Scientist: The binder covers an exposed strand edge and a neighbouring helix on the target, an Lrp/AsnC family transcriptional regulator from Thalassospira.

The target sequence is MIVKTVAVVDPALVGRPLKAVINLEFHRHGNQYRQDFITKTRQLAAVRQCYIVTGEVTGVLILHMQDMAEYTALCETLFDADENIVWYRTYIVTETLKDEAVIGV

The starting binder, our first baseline, is QHFLEYALPLTYYRDGRADFRELRESFRRVLRRIAARDPARARRLREIFLELRAHHARRVRRHAARRAAQ

Predicted starting complex, target first:
Amino acid sequence: MIVKTVAVVDPALVGRPLKAVINLEFHRHGNQYRQDFITKTRQLAAVRQCYIVTGEVTGVLILHMQDMAEYTALCETLFDADENIVWYRTYIVTETLKDEAVIGV
Amino acid sequence: QHFLEYALPLTYYRDGRADFRELRESFRRVLRRIAARDPARARRLREIFLELRAHHARRVRRHAARRAAQ
């Protein structure tokens, strides 16, 4: 059964070579307190994955961006503007060892 | 503790504070390892690291200006 067909492309070949992992903490927990954040992440093409996790961080994002100017704008729009985000931490990806499509058929 | 070769401003707080994290492996060693296999990627990563430092500096100035305006 095929639900949907998509093209999987190398981000570097389509001009988004800057990959980063973001860890963050929300002040208030629960989806009712982060709806604006959820909406923004779904609208931003640079946000490839966004997870709520267990442990000392609350959220993890995978970003694919064109350059540091896009990173700066994203930080201002998505993180600095959100009063429910206590802190965020950026890890620049230096090497990708595996990155496969989520679902194979 | 040597700044910027061994530490990054990785964490940014709502109040404008930033924490630096000492790296277990220096940027220079990481870039050298990558350059052995892919020198073009190592050059691009070096540029990204320099821009990250510039981004941090701009963020610090922005928060200092905000505090001075109060």

Colleague: The binder pairs its own strand with that edge and lays two helices alongside. All structures and outcomes here are computed, and none has been measured.

Scientist: Do the binder replacements Leu45Ala and Arg59Met disrupt association?

Colleague: Yes, the prediction is weaker binding. In the binder's second helix, Leu45 rests against target Thr94 and Arg59 forms a salt bridge with target Asp80. The mutant has no reliable pose, and either the lost bulk or the lost charge could be responsible.

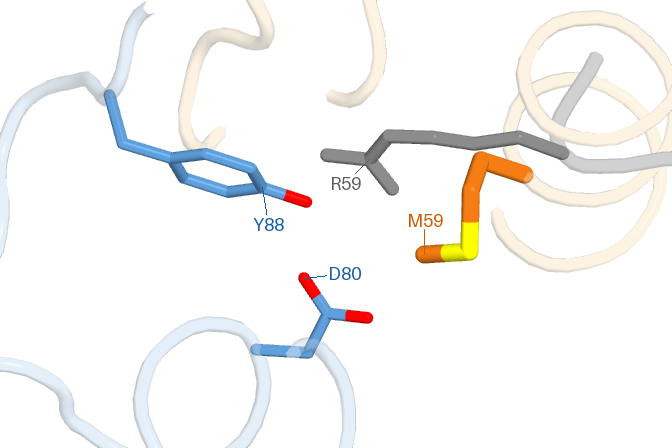
Arg59Met near target Asp80 and Tyr88, with the old side chain gray, the new one orange and target residues blue. The close-ups each come from a single predicted structure, whose polar contacts are dashed; only those that persist from model to model count as bonds in the text.

Scientist: If the baseline acquires Arg14Leu, which way does binding move?

Colleague: Downward, by prediction. From the loop after the binder's strand, Arg14 hydrogen-bonds to the backbone of target Asp80 and Asp82. Leucine's side chain cannot donate such bonds, which may be why no dependable pose emerges.

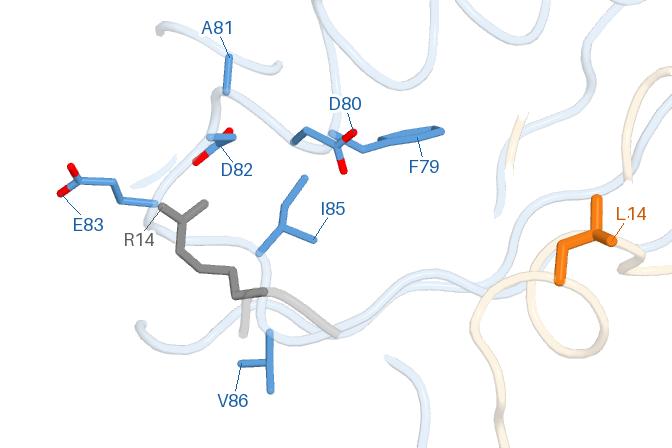
Arg14Leu overlaid on the baseline pose, near target Asp80, Asp82, Glu83 and Val86.

Scientist: Is Gln1Asn a neutral change?

Colleague: No, it is computed to be detrimental, and the pose becomes uncertain. The binder's first residue has no lasting hold on the target, so contacts don't explain this.

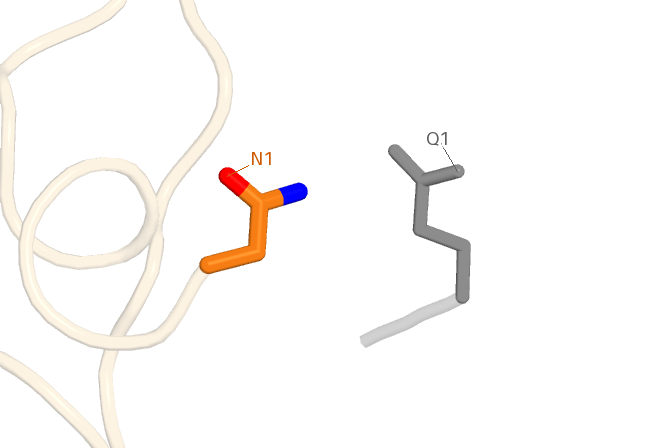
Gln1Asn overlaid on the baseline pose, with no target residue close enough to draw.

Scientist: How would binding shift with Ile34Leu and Arg53Tyr?

Colleague: It is predicted to strengthen greatly, and this mutant becomes the baseline. Ile34, in the first helix, touches target Thr94, but neither Leu34 nor Tyr53, in the second, keeps steady target contact. Instead, binder Tyr6 and Leu8 gain backbone hydrogen bonds to target Thr94 and Ile92, while a few contacts elsewhere lapse. Perhaps the binder settles in a way that extends the strand pairing, though neither replacement can be credited alone.

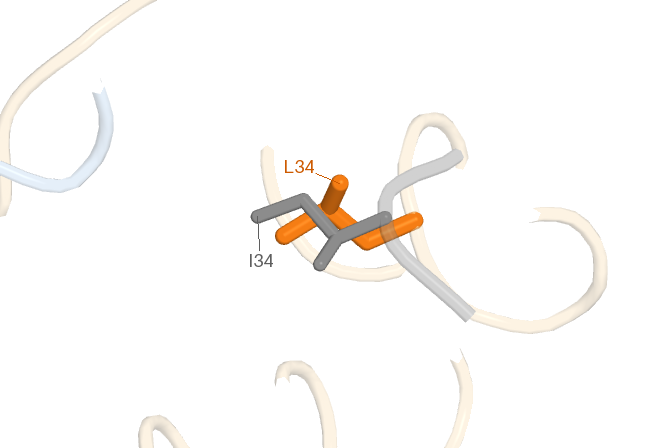
Ile34Leu, with the old binder overlaid on the new pose and no target residue close enough to draw.

Scientist: Do Ala7Val and Tyr13His disrupt association?

Colleague: No, they are predicted to promote it, and both are kept. These strand positions retain their partners, target Tyr91 for residue 7 and Trp87 for residue 13. Branched valine generally suits strands, which may help, but the contacts show no clear cause.

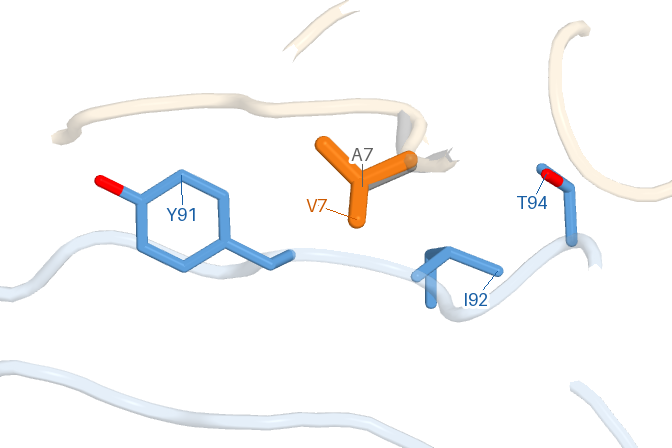
Ala7Val beside target Tyr91, Ile92 and Thr94.

Scientist: Suppose the baseline acquires Glu22His and Val30Ala. Where does binding go?

Colleague: Sharply downward in the prediction, with no trustworthy pose. In the first helix, Glu22 pairs with target Arg89 and Val30 leans on target Thr94. Histidine lacks the negative charge and alanine has less reach, so both could contribute.

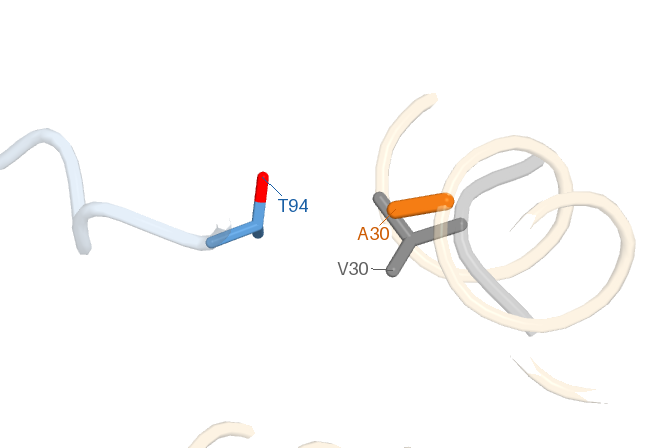
Val30Ala beside target Thr94.

Scientist: Are Leu8Phe and Leu10Phe neutral?

Colleague: No, they are predicted to be very detrimental. These strand leucines make backbone hydrogen bonds with target Ile92 and Thr90. Phenylalanine could make the same bonds, yet no convincing pose forms, so I suspect the rings crowd the fold or interface.

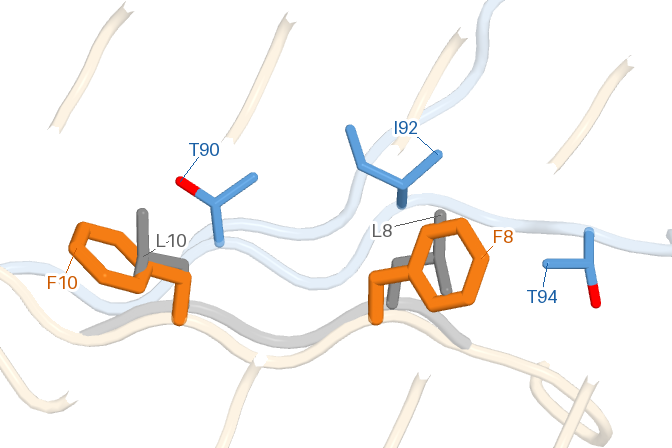
Leu8Phe and Leu10Phe near target Thr90, Ile92 and Thr94.

Scientist: How would binding shift with Val7Ala and His13Asp?

Colleague: It is expected to weaken greatly, with no reliable pose. Val7 and His13 lie against target Tyr91 and Trp87. Earlier baselines dock with Ala7, so suspicion falls on aspartate, a poor strand former with no ring to offer tryptophan, although it isn't tested alone.

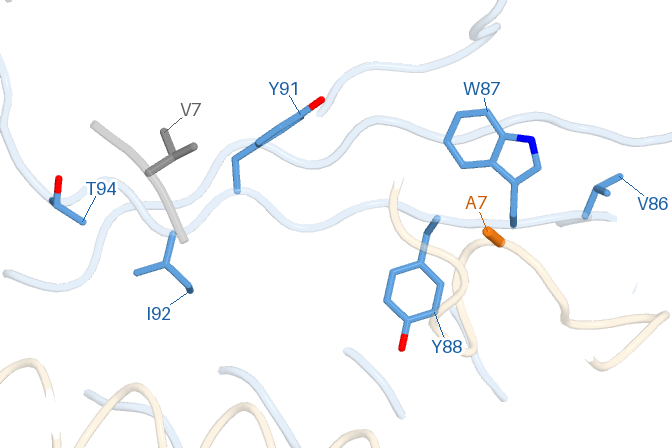
Val7Ala overlaid on the baseline pose, with target residues including Tyr91, Ile92 and Thr94.

Scientist: Does Glu22Gln disrupt association?

Colleague: Yes, severely, according to the prediction. Glutamine is about the same size but uncharged, and it loses the salt bridge to target Arg89. Binder Tyr6 and Arg33 also let go of target Glu95. The negative charge seems to help seat the first helix.

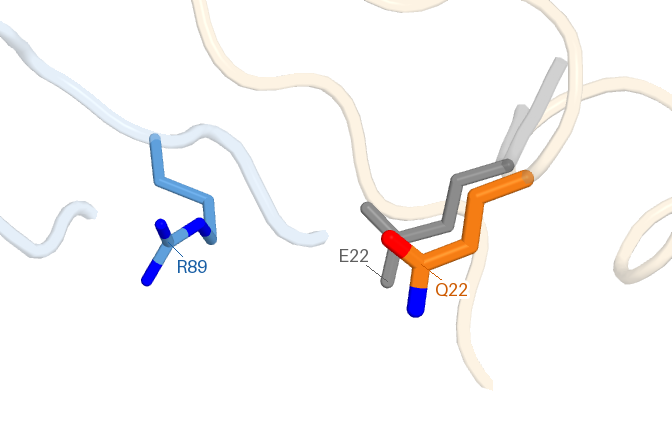
Glu22Gln near target Arg89.

Scientist: If the baseline takes Arg59Asn, which way does binding move?

Colleague: Far downward, by computation. Arg59 bridges to target Asp80 and hydrogen-bonds to target Tyr88. Asparagine manages only a hydrogen bond to Asp80, suggesting that both length and positive charge matter here.

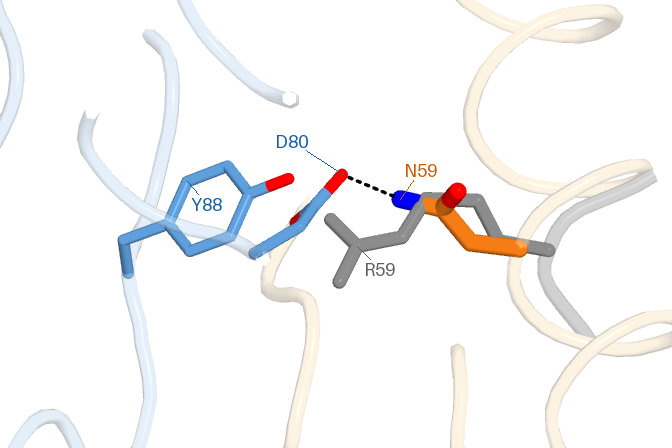
Arg59Asn near target Asp80 and Tyr88.

Scientist: Is Arg33Met neutral?

Colleague: No, it carries a large predicted penalty. Arg33, in the first helix, forms a salt bridge with target Glu95, whereas methionine finds no steady partner. Binder Phe3 also leaves target Tyr91, and Tyr6 loses its backbone bond to target Thr94. That wider loosening may matter more than the bridge itself.

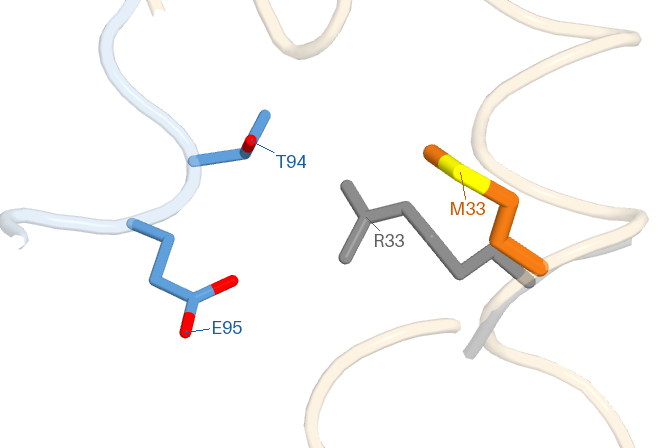
Arg33Met near target Thr94 and Glu95.

Scientist: How would binding shift with Leu8Ile and Val30Gln?

Colleague: It is predicted to stay about level, so the baseline stands. Ile8 preserves leucine's backbone bond to target Ile92 and its contact with Thr94. Gln30 hydrogen-bonds to that threonine where valine only touched it, while binder Leu45 loses contact with it. These exchanges may balance.

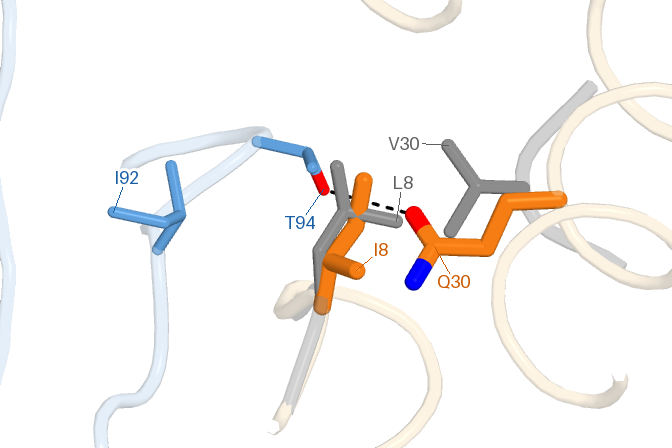
Leu8Ile and Val30Gln near target Ile92 and Thr94.

Scientist: Do Thr11Glu and Arg59Tyr disrupt association?

Colleague: Yes, the predicted loss is large and the pose unresolved. Thr11, on the strand, nestles against target Trp87 and Arg89 and hydrogen-bonds to the latter. Glutamate might seem a match for arginine, but it is longer and less suited to strands, and Tyr59 cannot form a salt bridge with target Asp80. Their effects can't be separated.

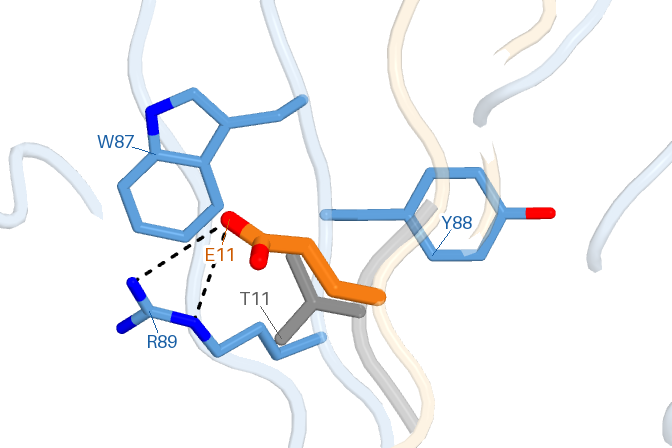
Thr11Glu near target Trp87, Tyr88 and Arg89.

Scientist: And if the baseline acquires His55Phe?

Colleague: Predicted binding moves upward, and we carry it forward. From the second helix, histidine touches only target Thr72, while phenylalanine also reaches Cys75 and Glu76. The larger, nonpolar ring probably covers the target's helix better. Binder Arg14 also gains hydrogen bonds to the backbone of target Asp82 and Ile85.

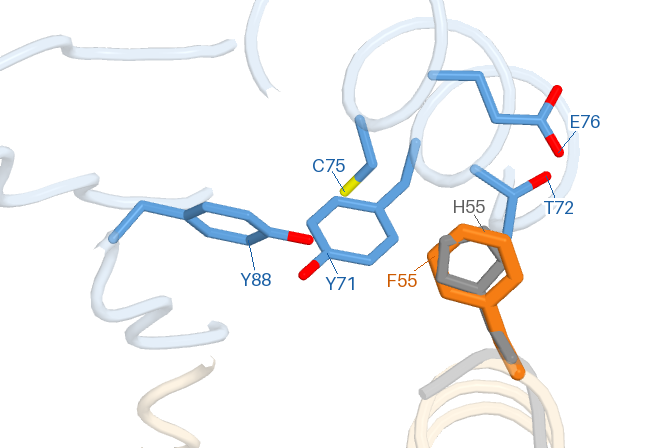
His55Phe near target Tyr71, Thr72, Cys75 and Glu76.

Scientist: Are Leu8Asp and Arg59Leu neutral?

Colleague: No, they are modelled as detrimental. Asp8 gives up leucine's contacts with target Ile92 and Thr94, including the backbone bond, and binder Tyr6 comes unpaired too. Leu59 merely grazes target Asp80 and Tyr88. A charge at a nonpolar site and a missing salt bridge are both plausible causes.

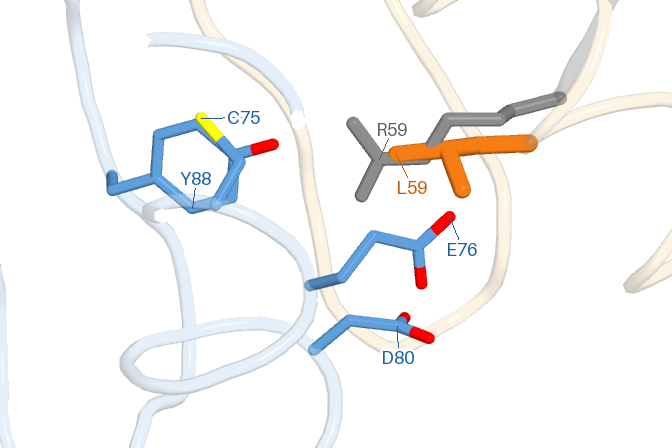
Arg59Leu near target Glu76, Asp80 and Tyr88.

Scientist: How would binding shift with Arg33Glu and Leu52Phe?

Colleague: Hardly at all, the prediction says, so neither is kept. Glu33 loses arginine's bonds to target Thr94 and Glu95. Phe52, in the second helix, retains leucine's contacts with target Met68 and Tyr71 and adds Thr90 and Ile92. The extra packing may offset the loss, and the Arg33 bridge appears dispensable in this setting.

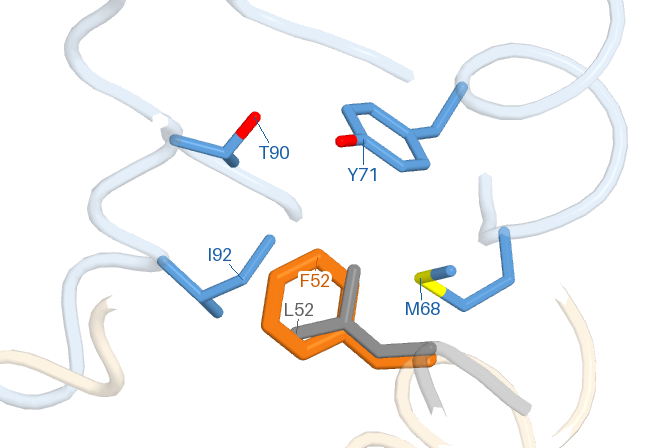
Leu52Phe among target Met68, Tyr71, Thr90 and Ile92.

Scientist: Which design comes out best overall?

Colleague: The one carrying Ala7Val, Tyr13His, Ile34Leu, Arg53Tyr and His55Phe. It has a confidently modelled interface and is predicted to bind far better than the start.

Its sequence is QHFLEYVLPLTYHRDGRADFRELRESFRRVLRRLAARDPARARRLREIFLELYAFHARRVRRHAARRAAQ

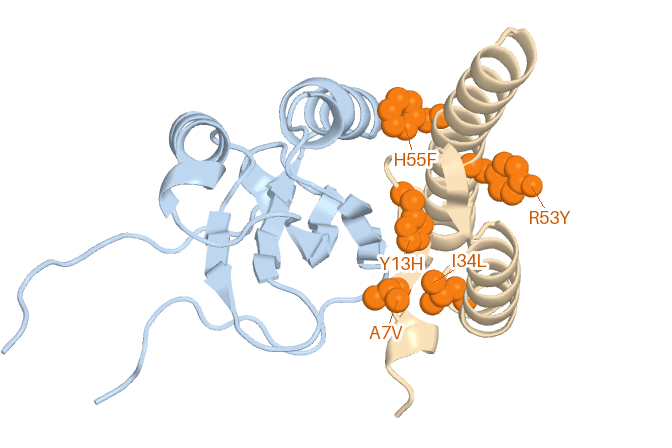
The final complex, with the target pale blue, the binder pale orange and side chains that differ from the start as orange spheres.

Scientist: So what does this target want from a binder?

Colleague: The predictions favor extended backbone pairing, with binder residues 6, 8, 10, 12 and 14 bonded along the target's edge from Thr94 to Val86. Along that stretch they favor leucine or isoleucine at binder position 8, and retaining Val7, Leu10, Thr11 and a ring at 13. Facing the target's helix, they favor nonpolar side chains at binder positions 48 and 52 and phenylalanine at 55.

They also favor binder Arg14 against the target's loop backbone, Glu22 opposite target Arg89, and Arg59 opposite target Asp80, with Arg33 useful but less clearly required. Avoid stripping those charges, and be wary of acidic residues in the binder's strand or paired phenylalanines at 8 and 10, though those warnings come from combined replacements.